The target is the molybdopterin synthase sulfur carrier subunit from Bacteria candidate phyla.

Target sequence: MNVNVYIPTPFRRATNNKDVVSLDAPDVRGLLDGLEARFEGLRGLVRNEQGEVHHHVNIYVNSEAIESLAGLATSLKDGDEVSIIPALAGGGPALAGGGTPSTRN

Starting antibody Fv, numbered sequentially along each chain: VH: EVQLQQSGPELVRPGASMKISCKASGYRFKFYYMNWVKQSHGKNLEWIGLILPIGGETSYNQKFKGKATLTVDKSSSTAYMELLSLTSEDSAVYYCARMDIHDYFPEEIDYWGQGTTLTVSS VL: QAVVTQESALTTSPGETVTLTCRSSTGAVTTGNYANWVQEKPDHLFTGLIGGTSNRNPGVPARFSGSLIGDKAALTITGAQTEDEAIYFCALWYSPQWVFGGGTKLTVL

A model of the two together, with the target as the first chain:
């Protein structure tokens, strides 16, 4: 499955200043594996050594957070858009859209 | 060239609701936070809140919870703020303002809309 | 809770160097407050000048600089010009929200 991946500003040094990268992958985990294989400088930026996404990083598939889908096992289709978006540091996790912030503190 | 074009001035009655729009152009709308700011009589600025368009995530100043609701329409690159149960205290100029993030941190509130004047009058 | 304090007014002359300050009620301003400086000119024209304490936004004249001086954030205008007459706001980040100062009216005579 060929997908486009948005690379956030903090990570672009590792992707030769590309803001969008195209890769083939069957799911989000495979996409991240492929990104890290292609751009060694991304290792450790999105995921920790246990393969878990850092709490300060959000991943979206077609504007839907992967926590609302199947997480790293979320299946990808041709033309899907995957976005890697850092959460604001020191503000806690990014808030779910539209609701009263439960994580304000 | 980044531009934020806000909807025009509004005159409304107390108790009404109204929605201000902020149409963005010249950048990738989904990936930048949009702040909303109130300027009261004189020169006082108050931060209302922010929204990240891609996921619709919001954060609000406690003072404006229940008063303001922030939304976006990604297909038209437009941010919205709805104000509820209007009183004369809500009469102000309201701005949208874009914010970039660098190294996981807020950096720059760089581009501002032209402002929307709201007058709440009986 | 945090209160951000600025001089209410300052007067300078063309060619002079002037420094505006931005103080936090919670302690010293640090780079972790990501100080922003915003200029308001007549007809509600807002322009972001400085973000992240010292980063000049694209297109902002080099005479504007941001720094930390002592326990405050500072905006310095080196060689003030008559068109710099405006109101200047600072904003400080207290995660996860911004707090604006009361603004400094700068007069250039």
């Amino acid at each position: 499955m060929n997908v486009n991946v948005y690379i956030p500003t903090p990570f672009r040094r590792a992707t030769n200043n590309k803001d969008v990268v195209s890769l083939d992958a069957p799911d989000v985990r495979g996409l991240l594996d492929g990104l890290e294989a292609r751009f060694e400088g991304l290792r450790g930026l999105v995921r920790n050594e246990q393969g878990e996404v850092h709490h300060h990083v959000n991943i979206y598939v077609n504007s839907e957070a992967i926590e609302s889908l199947a997480g790293l096992a979320t299946s990808l289709k041709d033309g899907d858009e995957v976005s890697i978006i850092p959460a604001l540091a020191g503000g806690g996790p990014a808030l779910a859209g539209g609701g009263t912030p439960s994580t304000r503190n | 060239e980044v531009q934020l074009q806000q909807s025009g001035p509004e005159l409304v009655r107390p108790g009404a609701s109204m929605k201000i729009s902020c149409k963005a152009s010249g950048y990738r709308f989904k990936f930048y936070y949009m702040n909303w700011v109130k300027q009261s009589h004189g020169k006082n600025l108050e931060w209302i809140g922010l929204i990240l368009p891609i996921g619709g995530e919001t954060s609000y100043n406690q003072k404006f919870k229940g008063k303001a609701t922030l939304t976006v329409d990604k297909s038209s690159s437009t941010a919205y703020m709805e104000l509820l149960s209007l009183t004369s205290e809500d009469s102000a100029v309201y701005y949208c303002a874009r914010m970039d993030i660098h190294d996981y941190f807020p950096e720059e509130i760089d581009y501002w809309g032209q402002g929307t004047t709201l007058t709440v009058s009986s | 809770q945090a209160v951000v304090t600025q001089e209410s007014a300052l007067t300078t002359s063309p060619g002079e160097t002037v420094t505006l300050t931005c103080r936090s009620s919670t302690g010293a301003v640090t780079t972790g407050n990501y100080a922003n400086w915003v200029q308001e000119k007549p007809d509600h024209l807002f322009t972001g000048l400085i973000g992240g304490t010292s980063n000049r936004n694209p297109g902002v004249p080099a005479r504007f600089s941001g720094s930390l001086i002592g326990d405050k954030a500072a905006l310095t205008i080196t060689g003030a010009q008559t068109e710099d007459e405006a109101i200047y706001f600072c904003a400080l980040w207290y995660s996860p929200q911004w707090v604006f100062g009361g603004g400094t009216k700068l007069t250039v005579l």

All structures and binding outcomes here are computer predictions, and none has been measured.

The first mutant carries heavy-chain I54V in CDR-H2, where Ile54 rests against target Tyr60 and Ser63. It ranks worse than the starting design, which remains the parent. The model cannot place the mutant reliably, so its contacts are unknown. Valine keeps the branched shape of isoleucine but is one carbon shorter, and may cover the tyrosine ring less well.

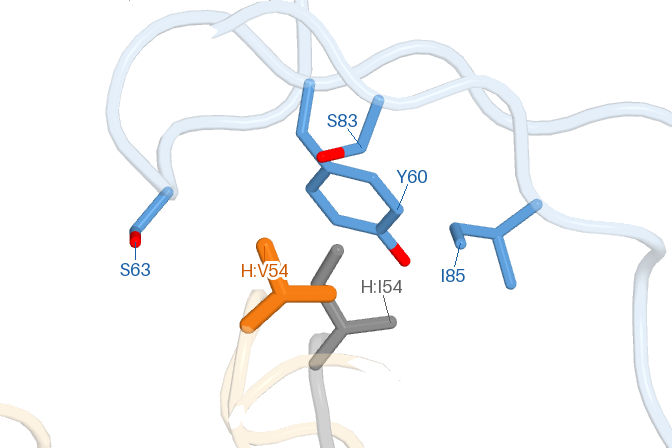
Heavy-chain I54V near target Tyr60, Ser63, Ser83 and Ile85, with the old side chain in gray, the new one in orange and target residues in blue. The close-ups each come from a single predicted structure, whose polar contacts are dashed; a bond that most other predictions lack is treated as absent in the text.

Heavy-chain F31Y/I54Y alters the same position together with Phe31 of CDR-H1, which lies against the target strand residues Tyr6 and Ile85. The mutant scores far below the parent and is dropped. No dependable complex emerges, and this pair alone cannot show which tyrosine is responsible.

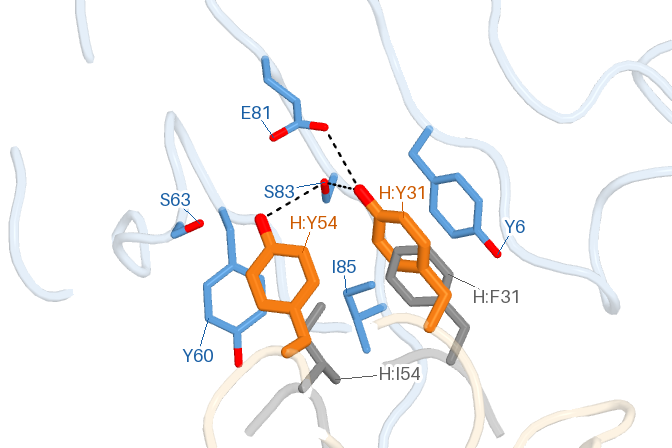
Heavy-chain F31Y/I54Y with target Tyr6, Tyr60, Ser63, Glu81, Ser83 and Ile85.

In CDR-H3, heavy-chain D103W replaces an aspartate that only grazes target Pro10. The ranking is essentially unchanged, and the parent is kept. The tryptophan meets target Pro10, Thr100 and Pro101. As the pose moves, heavy-chain Tyr104 gains contact with target Val57 and a hydrogen bond to the target Leu45 backbone, while heavy-chain Phe105 leaves target Ala89. The added surface apparently brings no net benefit.

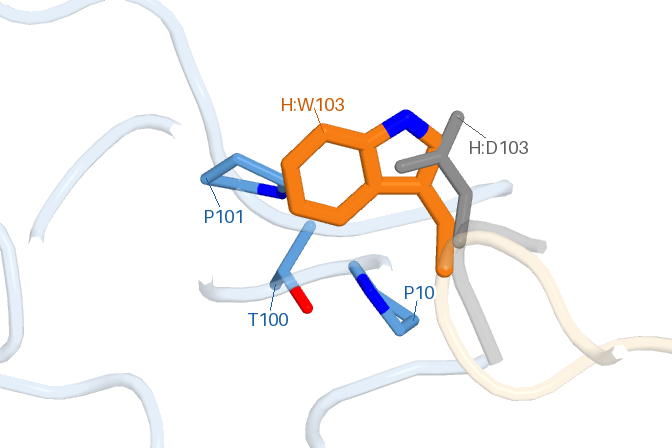
Heavy-chain D103W with target Pro10, Thr100 and Pro101.

Light-chain S95N changes a CDR-L3 serine that sits against target Gly90 and hydrogen-bonds to its backbone. This mutant scores level with the parent and is not adopted. In a shifted pose, asparagine keeps the hydrogen bond but not the close packing, suggesting that either small polar side chain can serve here.

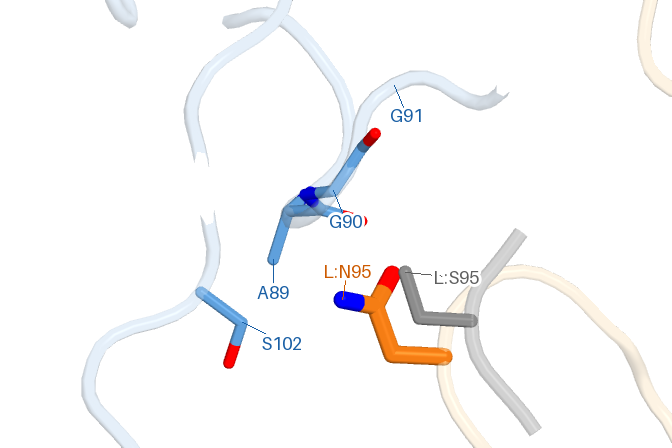
Light-chain S95N with target Ala89, Gly90, Gly91 and Ser102.

Heavy-chain G56D adds an acidic side chain to CDR-H2 at a position with no persistent target contact. The modelled interface is about as good as before, so the parent stands. The aspartate finds no partner either. The binder shifts, forming a hydrogen bond from heavy-chain Lys30 to target Ser63 and losing that between heavy-chain Glu57 and target Tyr60, an exchange that may roughly cancel.

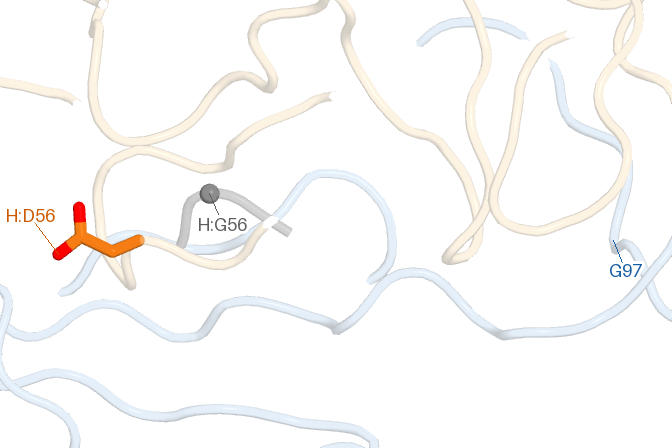
Heavy-chain G56D with target Gly97.

The next mutant combines heavy-chain F31Y with light-chain P96V. Heavy-chain Phe31 touches target Tyr6 and Ile85, whereas the CDR-L3 proline has no regular contact. The pair ranks alongside the parent and is not retained. The tyrosine keeps both contacts and also touches and hydrogen-bonds to target Ser83, while the valine stays clear. The pose adjusts, and heavy-chain Tyr104 bonds to the target Leu45 backbone. Tyrosine thus seems tolerated at position 31, which casts suspicion on I54Y in the earlier pair.

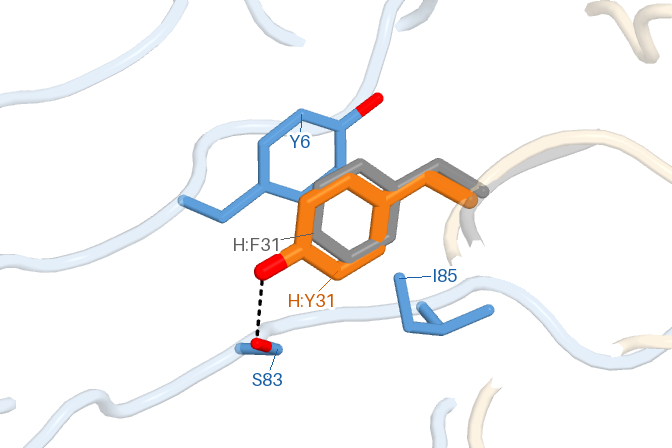
Heavy-chain F31Y with target Tyr6, Ser83 and Ile85.

Light-chain S95G removes the serine side chain that engages target Gly90. The ranking hardly moves, and the parent is unchanged. Glycine makes no lasting contact, and in the altered pose heavy-chain Tyr104 reaches target Val57. The serine's hydrogen bond appears dispensable, perhaps because water can readily replace it on a glycine-rich loop.

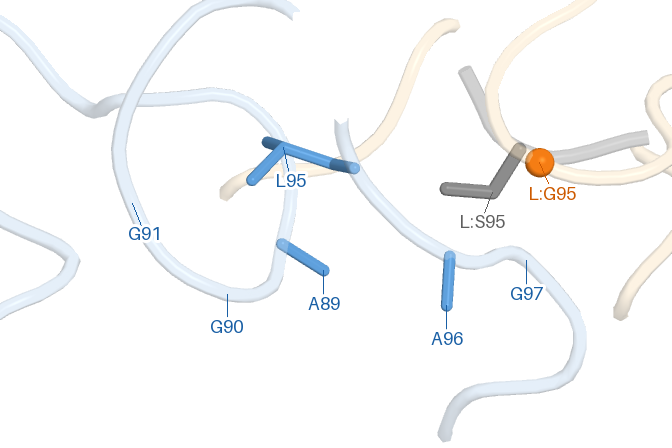
Light-chain S95G with target Ala89, Gly90, Gly91, Leu95, Ala96 and Gly97.

Heavy-chain I54Y is now made alone, replacing the isoleucine beside target Tyr60 and Ser63. The modelled interface deteriorates sharply, and the mutant is discarded. Its placement is again uncertain, but this change is evidently enough to account for the result of F31Y/I54Y. Since both valine and tyrosine fare worse, the site probably requires a close fit of size and shape.

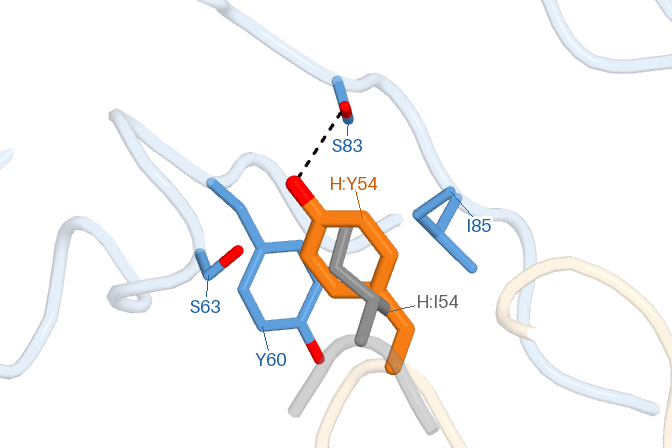
Heavy-chain I54Y with target Tyr60, Ser63, Ser83 and Ile85.

In CDR-H1, heavy-chain R28K exchanges the arginine that forms a salt bridge with target Asp19. The mutant scores about the same as the parent, which is kept. Lysine preserves the bridge, so either positive side chain seems adequate. Elsewhere, heavy-chain Tyr104 picks up target Val57 and a hydrogen bond to the target Leu45 backbone, without evident benefit.

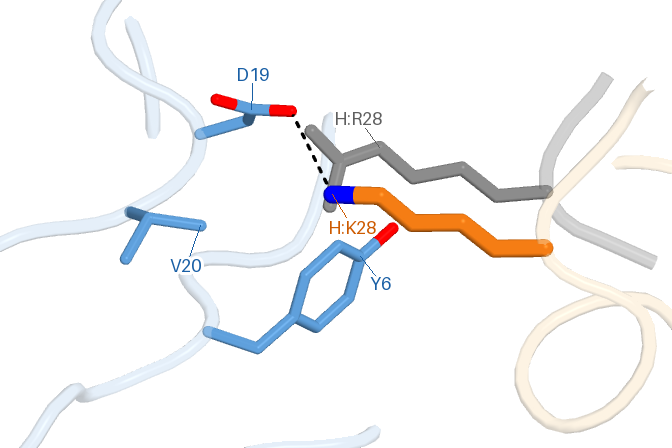
Heavy-chain R28K with target Tyr6, Asp19 and Val20.

Heavy-chain F31P/Y104S replaces two aromatic residues. Phe31 contacts target Tyr6 and Ile85, while Tyr104 in CDR-H3 lies against target Phe11, His56 and Pro86 and shares a main-chain hydrogen bond with target Ala89. The mutant ranks better and becomes the parent. The proline retains only target Tyr6, and the serine merely brushes target His56, Pro86 and Ala87. The binder resettles, however, and heavy-chain Asp100 gains a hydrogen bond to target Thr9. Less bulk or a stiffer CDR-H1 may permit better seating, although the two changes cannot be credited separately.

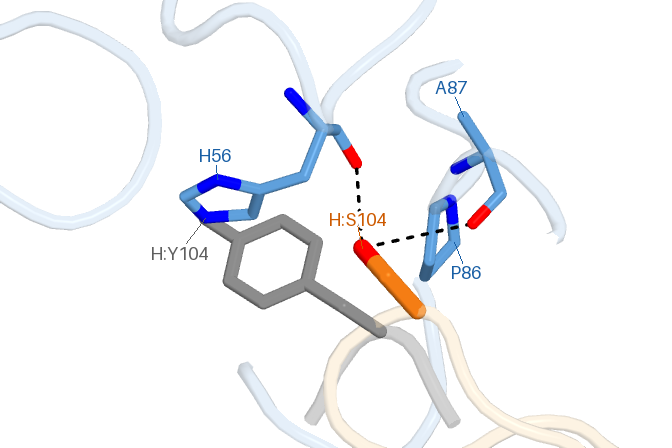
Heavy-chain Y104S with target His56, Pro86 and Ala87, the old binder superposed on the new pose.

Light-chain T30M lengthens a CDR-L1 residue that makes no sustained contact. It ranks neither better nor worse and is not carried forward. Methionine also fails to engage the target, and light-chain Trp93 loses target Leu88 as the pose shifts, at no apparent cost.

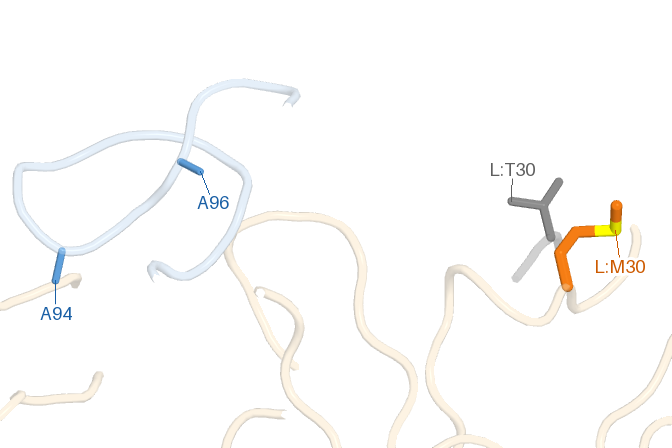
Light-chain T30M with target Ala94 and Ala96.

Heavy-chain P31N/S104Y replaces the proline on target Tyr6 and the serine at the edge of target His56, Pro86 and Ala87. The modelled interface deteriorates, so proline and serine stay. Asparagine touches target Tyr6 and Ile85, and the restored tyrosine contacts target Phe11, His56, Pro86 and Pro93 and hydrogen-bonds to the target Leu45 backbone. These fuller contacts do not explain the decline, which could stem from either change.

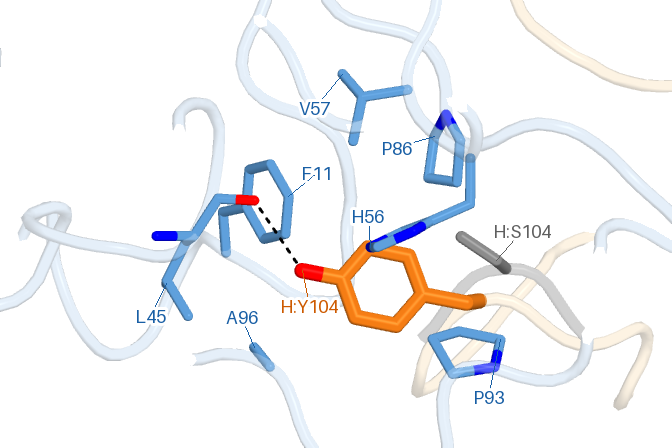
Heavy-chain S104Y with target Phe11, Leu45, His56, Val57, Pro86, Pro93 and Ala96.

In heavy-chain P31L/L50S, the proline against target Tyr6 is changed along with a CDR-H2 leucine that touches target Leu88. This mutant scores below the parent and is set aside. The new leucine reaches target Tyr6 and Ile85, the serine loses hold of the target, and a shift brings light-chain Thr31 against target Pro101. Loss of either the leucine pairing or the proline's rigidity could be responsible.

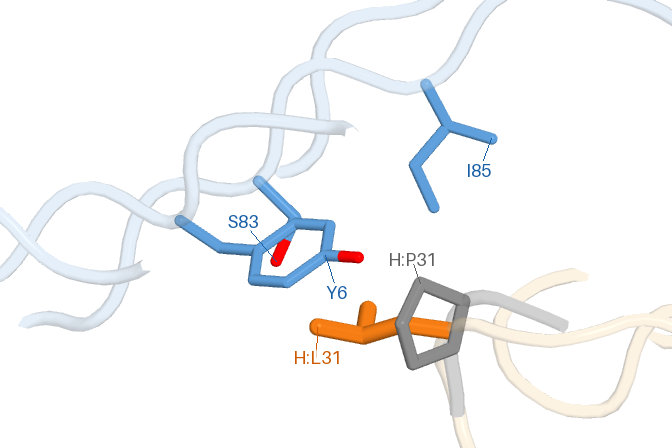
Heavy-chain P31L with target Tyr6, Ser83 and Ile85.

Light-chain N55Y introduces an aromatic ring in CDR-L2, where the asparagine has no stable target contact. The modelled interface improves, and this mutant is the new parent. The tyrosine makes no stable contact either, so its effect is probably indirect. In the shifted pose, heavy-chain Leu52 meets target Tyr60, heavy-chain Glu107 hydrogen-bonds to the target Ala89 backbone, and light-chain Tyr34 rests on that same alanine. Heavy-chain Pro106 meanwhile leaves target Leu88.

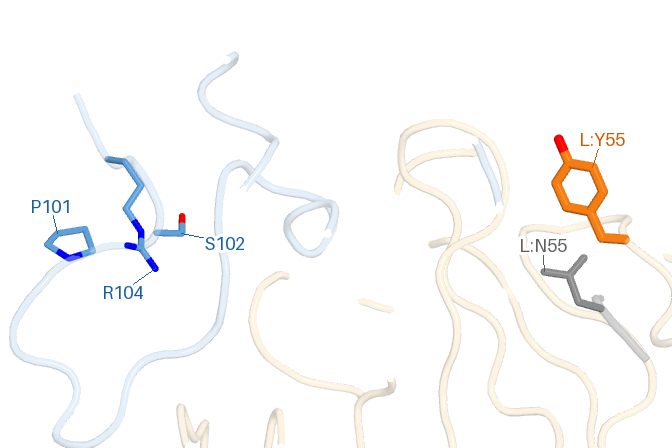
Light-chain N55Y with target Pro101, Ser102 and Arg104.

Heavy-chain L52I/I54L swaps two CDR-H2 isomers that both lie against target Tyr60, with Ile54 also joined to target Ser63 by a backbone hydrogen bond. The mutant ranks far worse and is not kept. The model gives it no trustworthy position on the target. Because size and hydrophobicity are conserved, the placement of the side-chain branches probably matters at one or both sites.

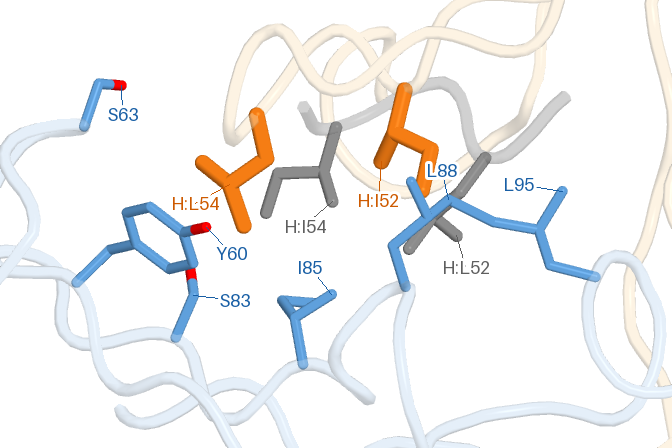
Heavy-chain L52I/I54L with target Tyr60, Ser63, Ser83, Ile85, Leu88 and Leu95.

Heavy-chain T58I/S104W changes a CDR-H2 threonine that skims target Leu95, Ala96 and Gly97, and the CDR-H3 serine, which now has no consistent contact. It scores below the parent, which stands. The isoleucine stays off the target, while tryptophan spreads across target Phe11, His56, Val57, Pro86 and Pro93. The pose moves, bringing heavy-chain Lys74, His102 and Pro106 onto target Ser63, Arg104 and Leu88, respectively. However, heavy-chain Leu52 and Glu57 both lose target Tyr60, hydrogen bond included. Bulk at position 104 may draw CDR-H2 away from that ring, though T58I could also contribute.

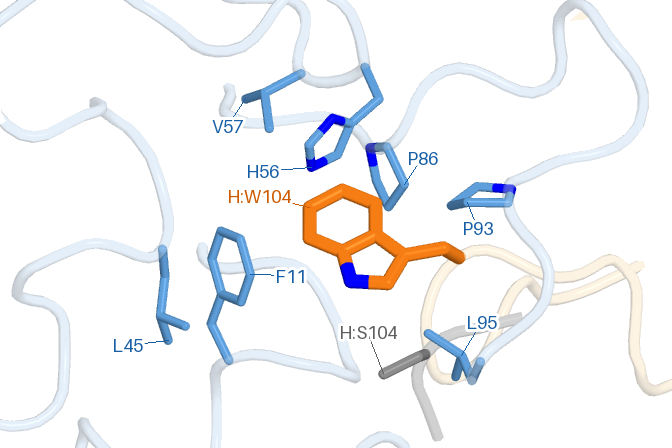
Heavy-chain S104W with target Phe11, Leu45, His56, Val57, Pro86, Pro93 and Leu95, the old binder superposed on the new pose.

Heavy-chain P31L is then made by itself, removing the proline that contacts target Tyr6. The mutant falls far below the parent, and proline is retained. Leucine touches target Tyr6 and Ile85, but the binder shifts. Heavy-chain Pro106 returns to target Leu88, while heavy-chain Leu52 loses target Tyr60, and heavy-chain Glu107 and light-chain Tyr34 lose target Ala89. This reverses the contact changes that accompanied N55Y, suggesting that the compact, rigid proline supports the parent's pose.

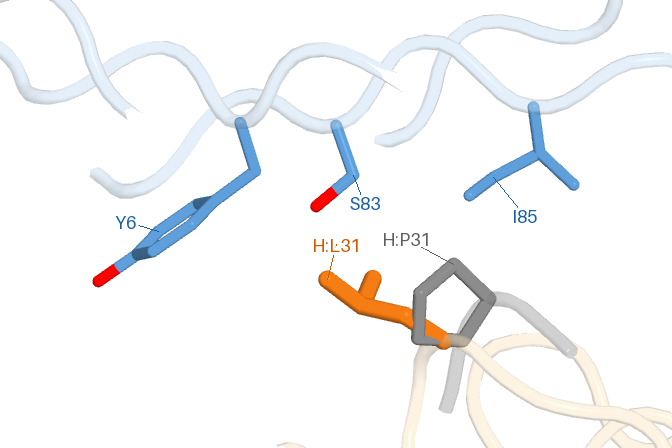
Heavy-chain P31L with target Tyr6, Ser83 and Ile85.

Heavy-chain P106T replaces a CDR-H3 proline that has no lasting target contact in this parent. The modelled interface improves greatly, and the change is adopted. Threonine itself stays off the target, but the neighbouring heavy-chain Phe105 gains target Pro10 and Phe11, and heavy-chain Tyr33 forms a hydrogen bond to the target Pro86 backbone. Releasing the proline's backbone constraint plausibly lets the loop present its phenylalanine to this hydrophobic patch.

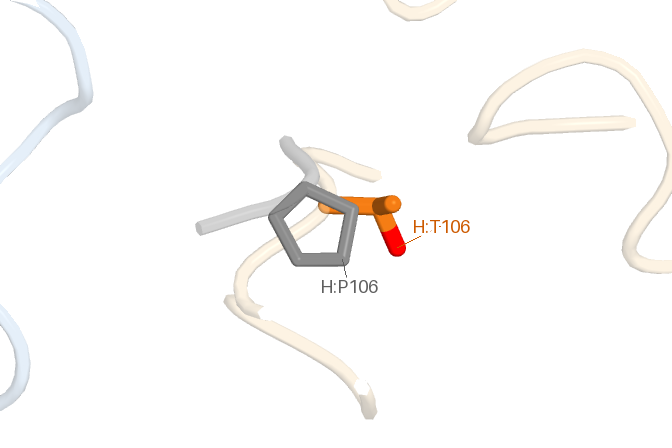
Heavy-chain P106T, with no target residue near enough to be drawn.

The best design overall carries heavy-chain F31P/Y104S/P106T and light-chain N55Y. It ranks far better than the starting design, and its interface is predicted with confidence.

Final sequence: VH: EVQLQQSGPELVRPGASMKISCKASGYRFKPYYMNWVKQSHGKNLEWIGLILPIGGETSYNQKFKGKATLTVDKSSSTAYMELLSLTSEDSAVYYCARMDIHDSFTEEIDYWGQGTTLTVSS VL: QAVVTQESALTTSPGETVTLTCRSSTGAVTTGNYANWVQEKPDHLFTGLIGGTSYRNPGVPARFSGSLIGDKAALTITGAQTEDEAIYFCALWYSPQWVFGGGTKLTVL

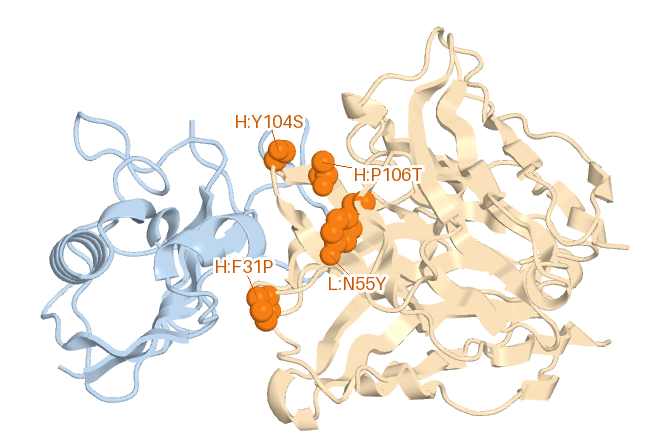
The whole final complex, with the target in pale blue, the binder in pale orange and side chains that differ from the start as orange spheres.

Against this target, the predictions favor closely fitted aliphatic side chains on target Tyr60, supplied by heavy-chain Leu52 and Ile54, with a hydrogen bond from heavy-chain Glu57. They favor proline at heavy-chain position 31 against target Tyr6, flanked by positive residues at 28 and 30 that pair with target Asp19 and Glu81. The patch formed by target Pro10, Phe11, His56 and Pro86 accepts an aromatic ring, and the best design supplies it from heavy-chain Phe105, with a small serine at 104 and threonine at 106. Nearby, heavy-chain Asp100 and His102 engage target Thr9, and heavy-chain Ile101 rests on target Pro86.

Along the target loop, Leu88 is met by the hydrophobic surfaces of heavy-chain Tyr33 and Leu50 and light-chain Trp93, and Ala89 by light-chain Tyr34. Heavy-chain Tyr33 and Glu107 provide polar groups for the backbone of target Pro86 and Ala89. Tyrosine at light-chain position 55 is favored despite lacking direct contact, whereas light-chain position 95 is permissive.

The predictions disfavor shortening or enlarging heavy-chain Ile54, swapping it with Leu52, putting leucine in place of heavy-chain Pro31, and keeping proline at heavy-chain position 106. Large aromatics at heavy-chain position 104 also warrant caution, although they are never varied alone. Extra contact at one residue is a poor guide here, and the gains in predicted binding come with changes that appear to let other residues seat better.